# Reviewing antibody mutations against a thioredoxin family protein

The target is a thioredoxin family protein from the Bacteroidota/Chlorobiota group, possibly a single domain of it: MDVLIIATKDCSHRPILEKKMKEMDVEYTVKYVEDDPETMRKYQIRNSPNLVVNEELVFSPSPDRSLPSDEELKNFINRED

The starting design is an antibody Fv: VH: EVQLQESGPSLVKPSQTLSLTCSVTGDSSNVLRWSWIRKFPGNKLEYMGYILIGGGTNYHPSLKSRISITRDTSKNQYYLQLNSVTTEDTATYYCASEPNQVWGAGTTVTVSS VL: DIVLTQSPATLSVTPGDSVSLSCRASQSISDHLHWYQQKSHESPRLLIKYASTRLSGIPSRFSGSGSGTDFTLSINSVETEDFGMYFCQQRKKLPRTFGGGTKLEIK

Predicted starting complex, target first:
Amino acid sequence: MDVLIIATKDCSHRPILEKKMKEMDVEYTVKYVEDDPETMRKYQIRNSPNLVVNEELVFSPSPDRSLPSDEELKNFINRED
Amino acid sequence: EVQLQESGPSLVKPSQTLSLTCSVTGDSSNVLRWSWIRKFPGNKLEYMGYILIGGGTNYHPSLKSRISITRDTSKNQYYLQLNSVTTEDTATYYCASEPNQVWGAGTTVTVSS
Amino acid sequence: DIVLTQSPATLSVTPGDSVSLSCRASQSISDHLHWYQQKSHESPRLLIKYASTRLSGIPSRFSGSGSGTDFTLSINSVETEDFGMYFCQQRKKLPRTFGGGTKLEIK
């Protein structure tokens, strides 16, 4: 299972998302928008933070939601797909 | 709290398949993954792989061609199958829950003719 | 695979001594390093996760530090129950790998 967080370097919500991944003992990587334009193009990234699981973008923030819920995170991480 | 107990043969012949069972009791409601780890003679630990509660698996690349981790959720049991064993597979085998790792007692398997 | 090198291989101490165990990674793993203890005839027990976060129930004499490639497990005032093997594990990149261990033994 590959978990990728895509964020800006100054994103205030990325540390919160990382803490939740650590609480679930999940291996994950962080790629920064500023450093990786190919990843931004691949997943059509426009905002921060984003979560990619097994090369599928499963979460992007919206004006009403900066982070997924804990239940959503557990579902994203434990998907068979 | 969750409790884990490994079971299976203590002696397996080379070229055979090693099959182990992890039996789980207690409260497993917070478990996200079940994993298998082995400890070789000489205290070397190797993480073999895991199964997600949703059924997806991840295996150590060196074992990928001969390992299978499966489950029977109705029995709350998790299985390790390792094909084509050699004497280099002699180890103590552990199952563990994740996150925050609770380990079973371990079962020692010797591969010898 | 990320290689973890633990040093020293054996550390002989008297109860009451304070000690440090080293783990070095072959590439940066940020703070994604766990420490385990395995006493004789017991299963491994997770002590520290993510370099410095002590699990509930682990005595405060255990502490972890480090980031990147160099990590330390410290034990202040070793007690007789602390003797055994200590392993580091990286959780940054699959496959997960363990260090070779440090044996903490009575002098």

All structures and binding effects described here come from computational prediction, and none from experiment. Binder residues are marked HC (heavy chain) or LC (light chain) and numbered sequentially along each chain; unmarked residues belong to the target.

The Fv sits over a helix end, Lys22 to Met24, and the following loop, Asp25 to Tyr28. HC Arg33 and LC Arg91 hydrogen bond to the target backbone there, while LC lysine and arginine side chains pair with Asp25 and Glu27. To one side, LC Asp31 pairs with Lys22. To the other, HC Leu32, Leu52 and Ile53 rest against Asn78, near the target's C-terminus. Each candidate is built on the template, the best design so far, and compared with it.

## Candidate 1: HC p.Asn58His

With HC p.Asn58His in CDR-H2, the Fv is a better predicted binder and becomes the template. Both side chains only graze Met1, so the contacts do not explain the gain.

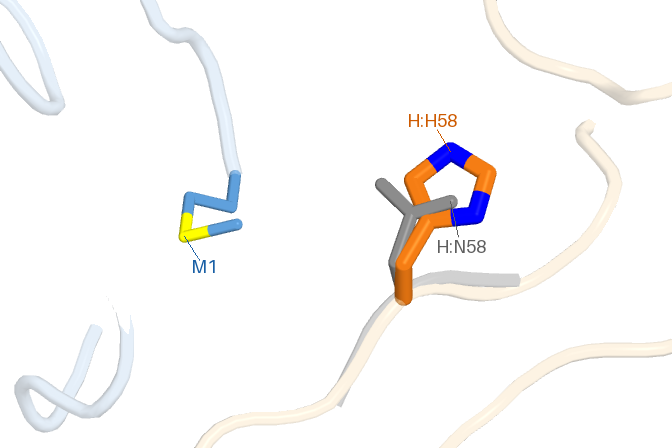
HC p.Asn58His beside Met1, with the old side chain gray, the new one orange and target residues blue. Throughout, dashed lines are the polar contacts of just the one model drawn; the discussion ignores those that don't recur across predictions.

## Candidate 2: LC p.Asp31Gly

LC p.Asp31Gly is expected to reduce affinity sharply. The CDR-L1 aspartate forms a salt bridge with Lys22, whereas the glycine variant has no reliable placement on the target. That charge pair probably helps to locate the light chain.

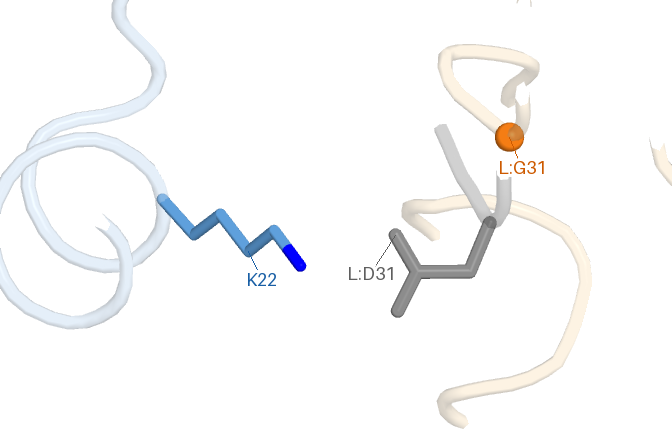
HC and LC meet the target here at LC p.Asp31Gly, shown with Lys22.

## Candidate 3: HC p.Arg33Tyr

HC p.Arg33Tyr makes a far poorer predicted binder. This CDR-H1 arginine hydrogen bonds to the backbone of Met24 and Asp25; with tyrosine, no dependable complex emerges. A rigid, neutral ring presumably cannot replace a flexible, positive donor at a helix end, where carbonyls are often exposed.

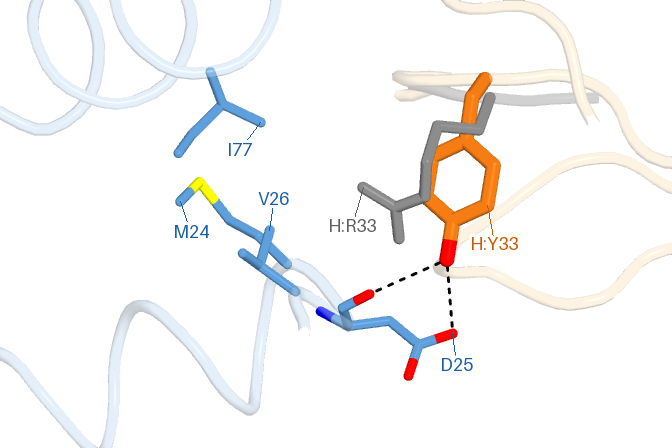
HC p.Arg33Tyr with Met24, Asp25, Val26 and Ile77.

## Candidate 4: HC p.Arg33Lys/p.Tyr50Trp and LC p.Asp31Gly/p.Arg91Ile

Together, HC p.Arg33Lys/p.Tyr50Trp and LC p.Asp31Gly/p.Arg91Ile are expected to reduce affinity greatly, leaving the binding mode uncertain. They alter the backbone donor, enlarge a CDR-H2 residue that skims Met1, and remove charged partners of Lys22, Asp25 and Glu27. LC p.Asp31Gly is damaging alone, so the others cannot be judged.

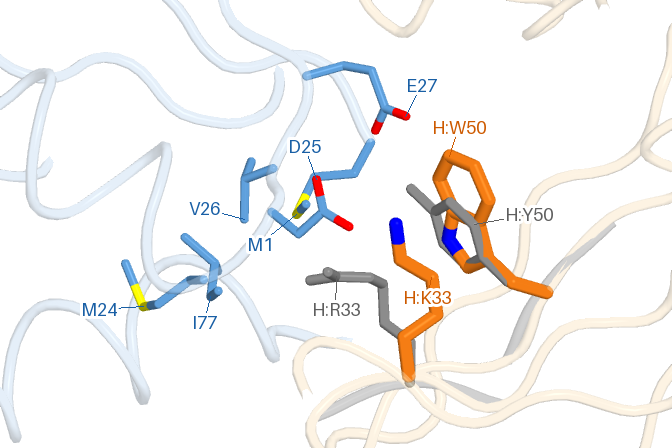
HC p.Arg33Lys/p.Tyr50Trp laid onto the template's pose, near Met1, Met24 to Glu27 and Ile77.

## Candidate 5: LC p.Arg91Asn

LC p.Arg91Asn, in CDR-L3, gives a poorer predicted binder. In the template, the arginine bonds to the Asp25 backbone and forms salt bridges with Asp25 and Glu27. Asparagine hydrogen bonds to Asp25 and lies against Glu27, but has no charge. LC His34 and Tyr50 lose their bonds to Asp25, while HC Arg33 and LC Arg96 pair with it, perhaps cushioning the loss.

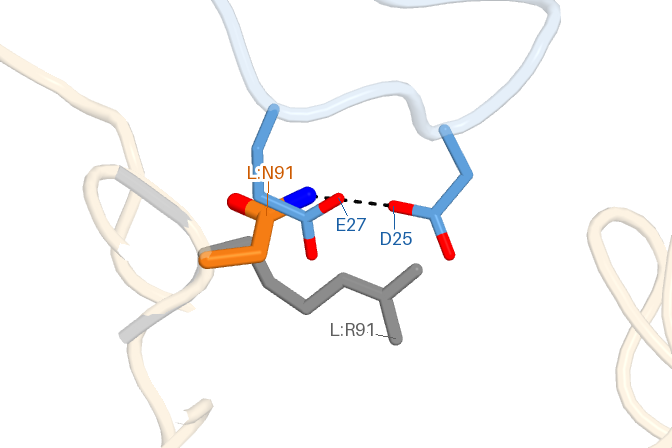
LC p.Arg91Asn with Asp25 and Glu27.

## Candidate 6: HC p.Leu32Tyr

A large reduction in affinity is expected from HC p.Leu32Tyr in CDR-H1. Leucine rests on Met24 and Lys74. Tyrosine contacts Met24, Val26 and Asn78 and bonds to the backbone of Met24 and Asp25. However, HC Arg33 and Pro99 lose their contacts with Met24, suggesting that the bulky ring disturbs its neighbours.

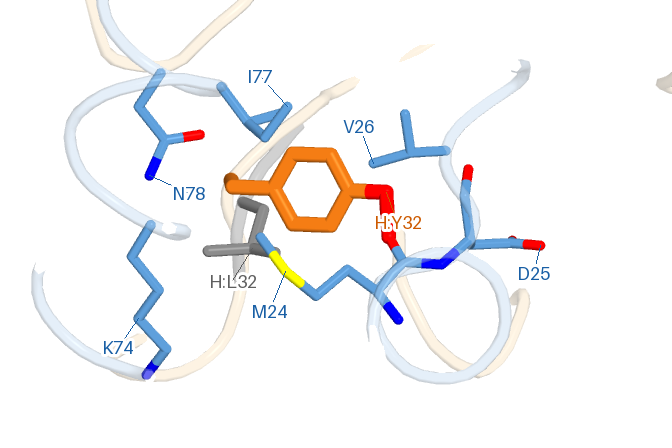
HC p.Leu32Tyr among Met24 to Val26, Lys74, Ile77 and Asn78.

## Candidate 7: HC p.Leu32Lys/p.Tyr50Val/p.Glu98Asp/p.Pro99Gly

HC p.Leu32Lys/p.Tyr50Val/p.Glu98Asp/p.Pro99Gly is a much poorer predicted binder, with no trustworthy placement. Lysine brings positive charge to a position beside Lys74, and valine shrinks a marginal Met1 contact. In CDR-H3, aspartate preserves a negative charge near Asp25, and glycine removes the ring resting on Met24. Their effects cannot be separated.

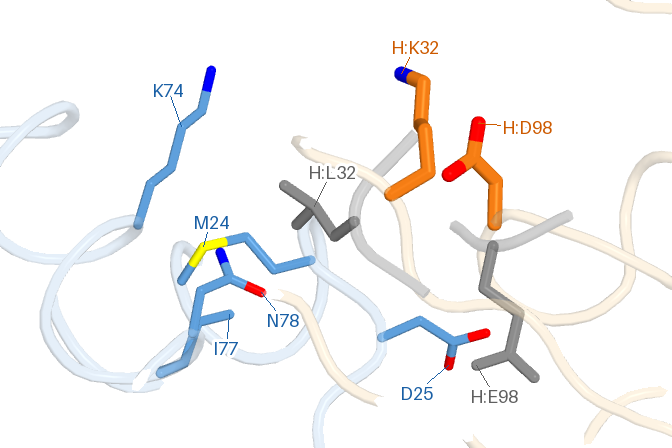
HC p.Leu32Lys/p.Glu98Asp laid onto the template's pose, with Met24, Asp25, Lys74, Ile77 and Asn78.

## Candidate 8: HC p.Pro99Leu

HC p.Pro99Leu is expected to reduce affinity substantially. Proline sits against Met24, whereas leucine lies against Asp25. Despite new polar contacts elsewhere, HC Arg33 loses its Met24 bond and HC Leu52 leaves Asn78. Proline may supply both a compact fit and a constrained CDR-H3 backbone.

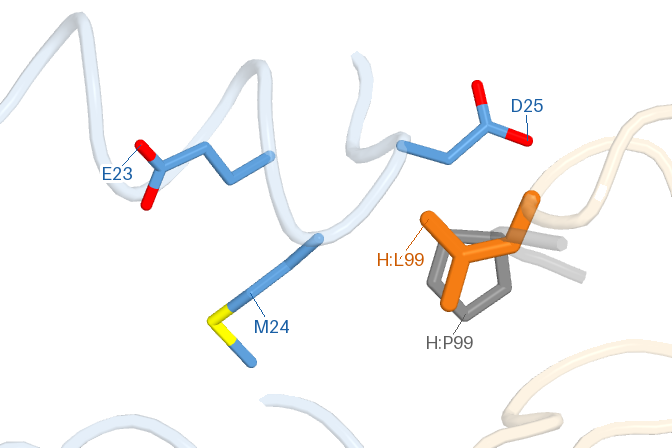
HC p.Pro99Leu beside Glu23, Met24 and Asp25.

## Candidate 9: LC p.Asp31Arg

The charge reversal LC p.Asp31Arg yields a far poorer predicted binder that cannot be placed with confidence. A positive group replaces the salt-bridge partner of Lys22. Taken with the glycine result, this suggests that the position needs its negative charge.

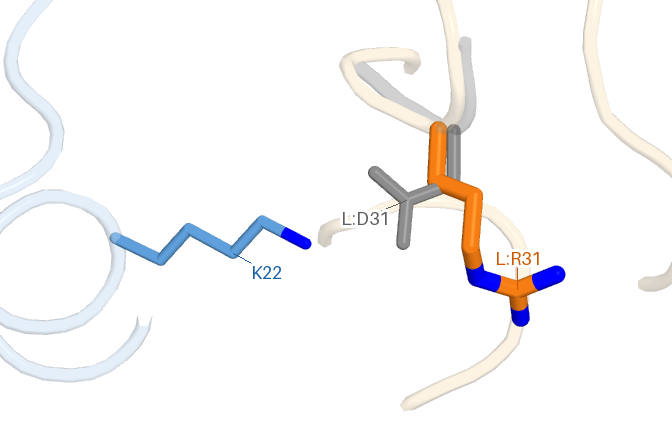
LC p.Asp31Arg laid onto the template's pose, with Lys22.

## Candidate 10: LC p.Leu94Gly

LC p.Leu94Gly in CDR-L3 is expected to reduce affinity steeply. Leucine lies against Glu27, which glycine hardly reaches. HC His58 gains contact with Met1, but LC His34, Tyr50 and Arg91 lose hydrogen bonds to Asp25. The leucine probably braces the acidic loop, since even glutamate offers a nonpolar stem to pack against.

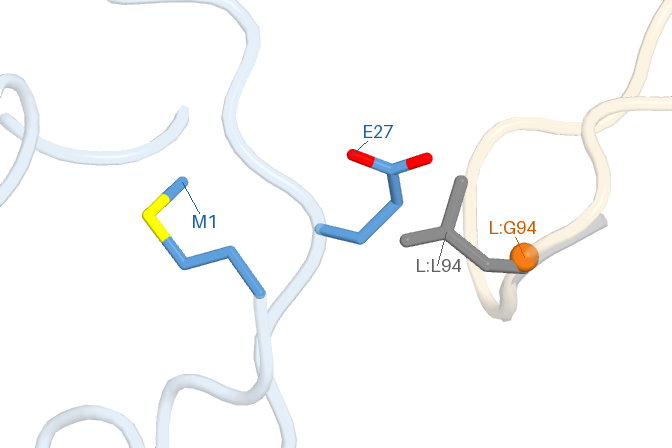
LC p.Leu94Gly with Met1 and Glu27.

## Candidate 11: HC p.Arg33Met

HC p.Arg33Met is a much poorer predicted binder, and its position on the target is unresolved. Methionine is long and flexible but cannot donate arginine's bonds to the Met24 and Asp25 backbone. As with tyrosine, the missing guanidinium group is the likely cause.

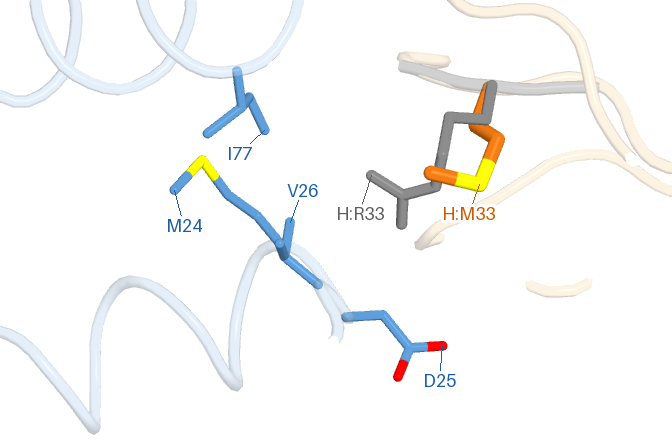
HC p.Arg33Met laid onto the template's pose, with Met24 to Val26 and Ile77.

## Candidate 12: HC p.Leu52Asn

HC p.Leu52Asn in CDR-H2 is expected to enhance affinity and is carried into the template. Asparagine keeps leucine's packing against Asn78 and adds a hydrogen bond to the Arg79 backbone. HC Gly54 also gains a main-chain bond with Asn78. An amide of similar size seems to suit this polar tail better than a hydrocarbon.

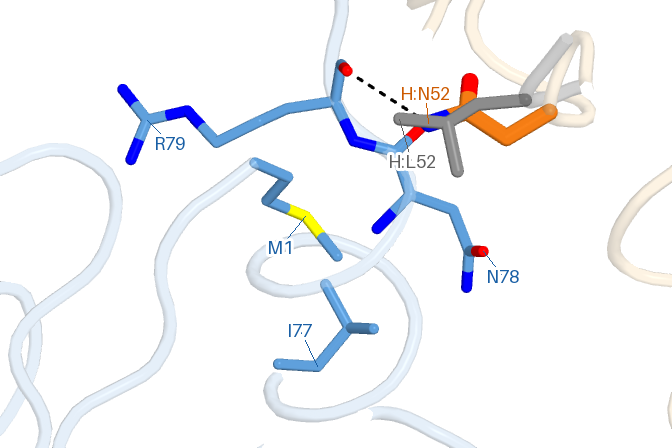
HC p.Leu52Asn with Met1, Ile77, Asn78 and Arg79.

## Candidate 13: HC p.Ser28Pro/p.Leu32Asn/p.Ile53Ser/p.Glu98Thr

HC p.Ser28Pro/p.Leu32Asn/p.Ile53Ser/p.Glu98Thr is a better predicted binder and becomes the template. HC position 28 has no lasting target contact before or after. Where leucine packed on Met24, Lys74 and Asn78, HC Asn32 bonds to the Met24 backbone and Asn78 while resting on Ile77 and Asn78. HC Ser53 turns packing on Asn78 into a hydrogen bond. HC Thr98 replaces a like charge near Asp25 with packing and a hydrogen bond.

Meanwhile, HC Arg33 trades its backbone bonds for a salt bridge with Glu27, and LC Tyr50 and Arg96 gain backbone bonds to Lys22 and Asp25, respectively. Better polar matching and less repulsion are plausible causes, but no single mutation can take the credit.

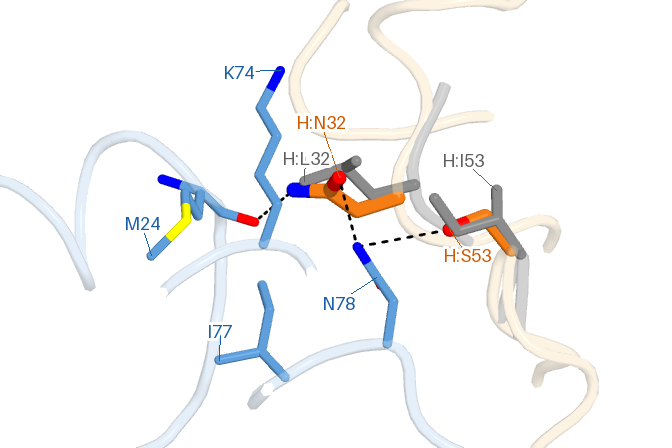
HC p.Leu32Asn/p.Ile53Ser with Met24, Lys74, Ile77 and Asn78.

## Candidate 14: HC p.Pro99Ser

HC p.Pro99Ser is expected to reduce affinity heavily. Proline's Met24 contact disappears, serine finds no stable partner, and the Fv shifts. HC Asn32 loses its packing on Asn78, and HC Asn52 and Thr98 lose their hydrogen bonds. Since leucine also fares badly, proline's shape and rigidity appear more important than hydrophobicity alone.

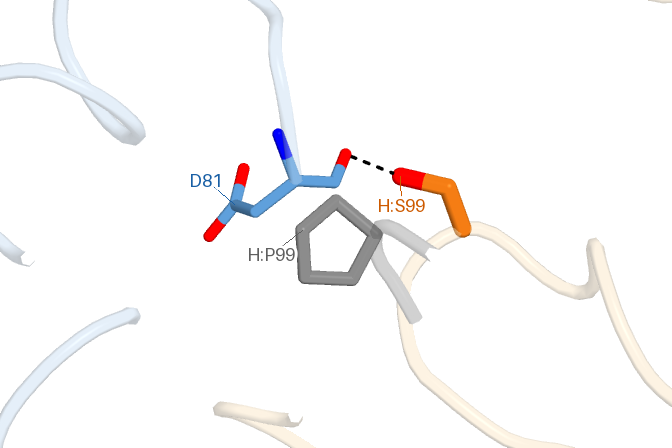
HC p.Pro99Ser with Asp81, the template laid onto the new pose.

## Candidate 15: HC p.Arg33Lys/p.Tyr50Gln/p.Asn52Tyr/p.Thr98Lys

HC p.Arg33Lys/p.Tyr50Gln/p.Asn52Tyr/p.Thr98Lys produces a far poorer predicted binder without a credible binding mode. The mutations replace residues that pair with Glu27, brush Met1, and bond to Arg79 and Asp25. Added positive charge does not rescue the combination, though which mutation does the harm is unknown.

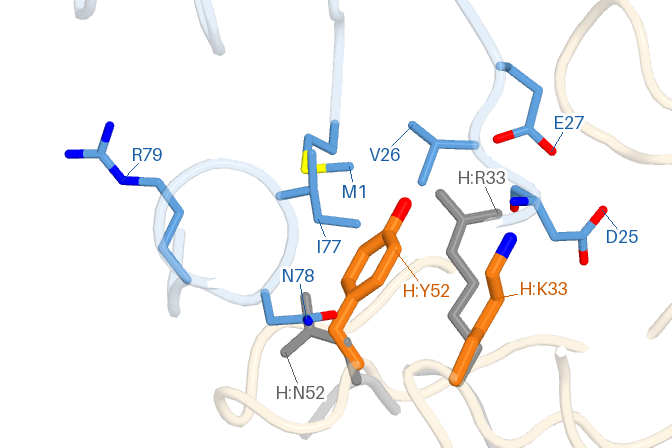
HC p.Arg33Lys/p.Asn52Tyr laid onto the template's pose, with Met1, Asp25 to Glu27 and Ile77 to Arg79.

## Candidate 16: HC p.Asn32Tyr

Affinity is expected to be greatly reduced by HC p.Asn32Tyr. Asparagine's bonds to Met24 and Asn78 give way to simple packing on Met24 and Lys74, and LC Arg91 stops packing on Asp25. Tyrosine thus loses to both leucine and asparagine here, consistent with limited room between the target's helices.

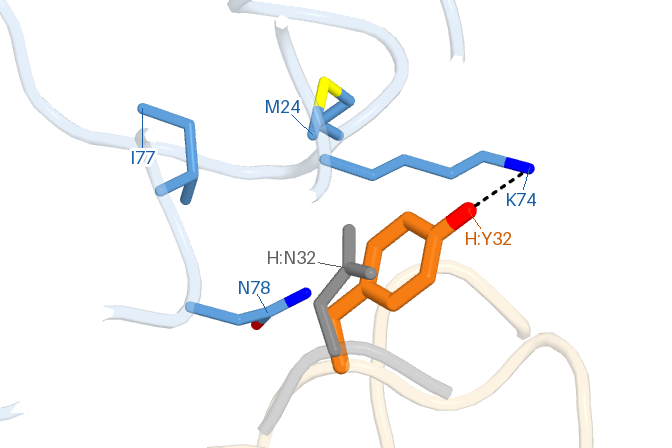
HC p.Asn32Tyr with Met24, Lys74, Ile77 and Asn78.

## Candidate 17: HC p.Gly56Tyr

HC p.Gly56Tyr in CDR-H2 makes a much poorer predicted binder. Glycine just skims Arg79 to Asp81, while tyrosine packs on Met1 and bonds to its backbone. HC Asn52 loses its Arg79 bond and HC Asn32 its packing on Asn78. The added bulk may pull this loop out of register with the target's tail.

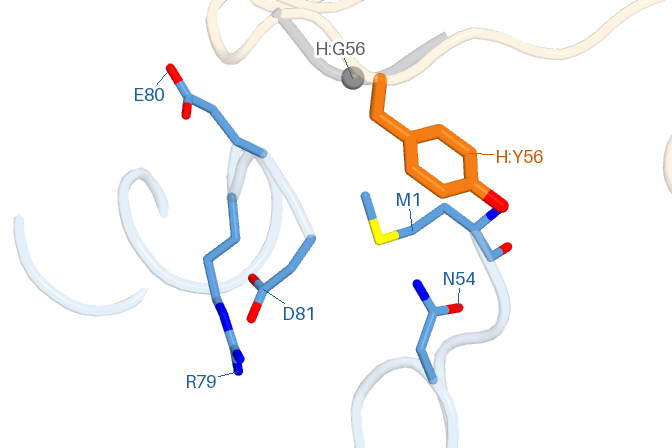
HC p.Gly56Tyr with the target's Met1, Asn54 and Arg79 to Asp81.

## Candidate 18: HC p.Ser53Thr

HC p.Ser53Thr leaves predicted affinity essentially unchanged, and the template keeps serine. Either hydroxyl bonds to Asn78, and the extra methyl seems to be tolerated without benefit.

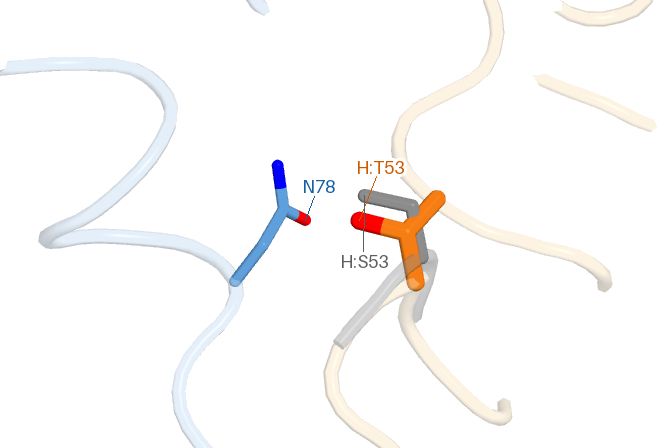
HC p.Ser53Thr beside Asn78.

## The resulting design

Candidate 13 is the best overall, a far better predicted binder than the starting design, with a confidently modelled interface. It carries HC p.Ser28Pro/p.Leu32Asn/p.Leu52Asn/p.Ile53Ser/p.Asn58His/p.Glu98Thr and an unchanged LC.

Its sequence is: VH: EVQLQESGPSLVKPSQTLSLTCSVTGDPSNVNRWSWIRKFPGNKLEYMGYINSGGGTHYHPSLKSRISITRDTSKNQYYLQLNSVTTEDTATYYCASTPNQVWGAGTTVTVSS VL: DIVLTQSPATLSVTPGDSVSLSCRASQSISDHLHWYQQKSHESPRLLIKYASTRLSGIPSRFSGSGSGTDFTLSINSVETEDFGMYFCQQRKKLPRTFGGGTKLEIK

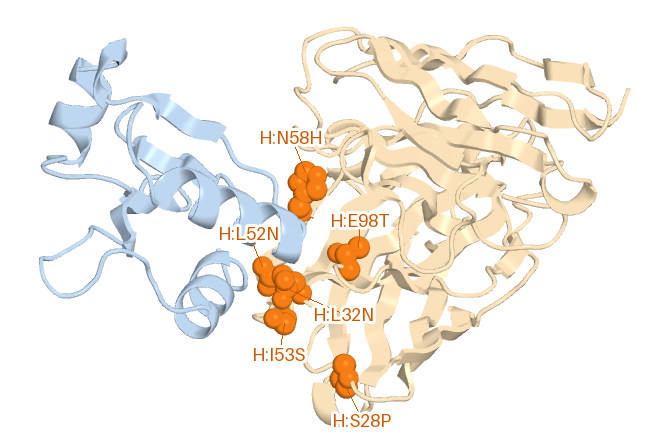
The whole final complex, with the target pale blue, the binder pale orange and side chains that differ from the start as orange spheres.

## What this target wants from a binder

Around Asp25 and Glu27, the predictions favor arginines at HC 33, LC 91 and LC 96, although the last is never varied. LC Leu94 supplies packing on Glu27, LC Asp31 the negative partner for Lys22, and HC Pro99 a compact, rigid contact with Met24.

Toward Asn78 and Arg79, they favor small polar side chains: asparagine at HC 52, serine or threonine at HC 53, and glycine left at HC 56. HC Asn32, and the neutral HC Thr98 beside Asp25, fit this polar pattern but are supported only as part of a combination. HC His58 helps for reasons the contacts do not reveal.

The predictions disfavor removing or reversing the paired charges, replacing HC Pro99, trimming LC Leu94 to glycine, and putting tyrosine at HC 32, 33 or 56. A new contact appears to be worth little when it costs the neighbouring residues theirs.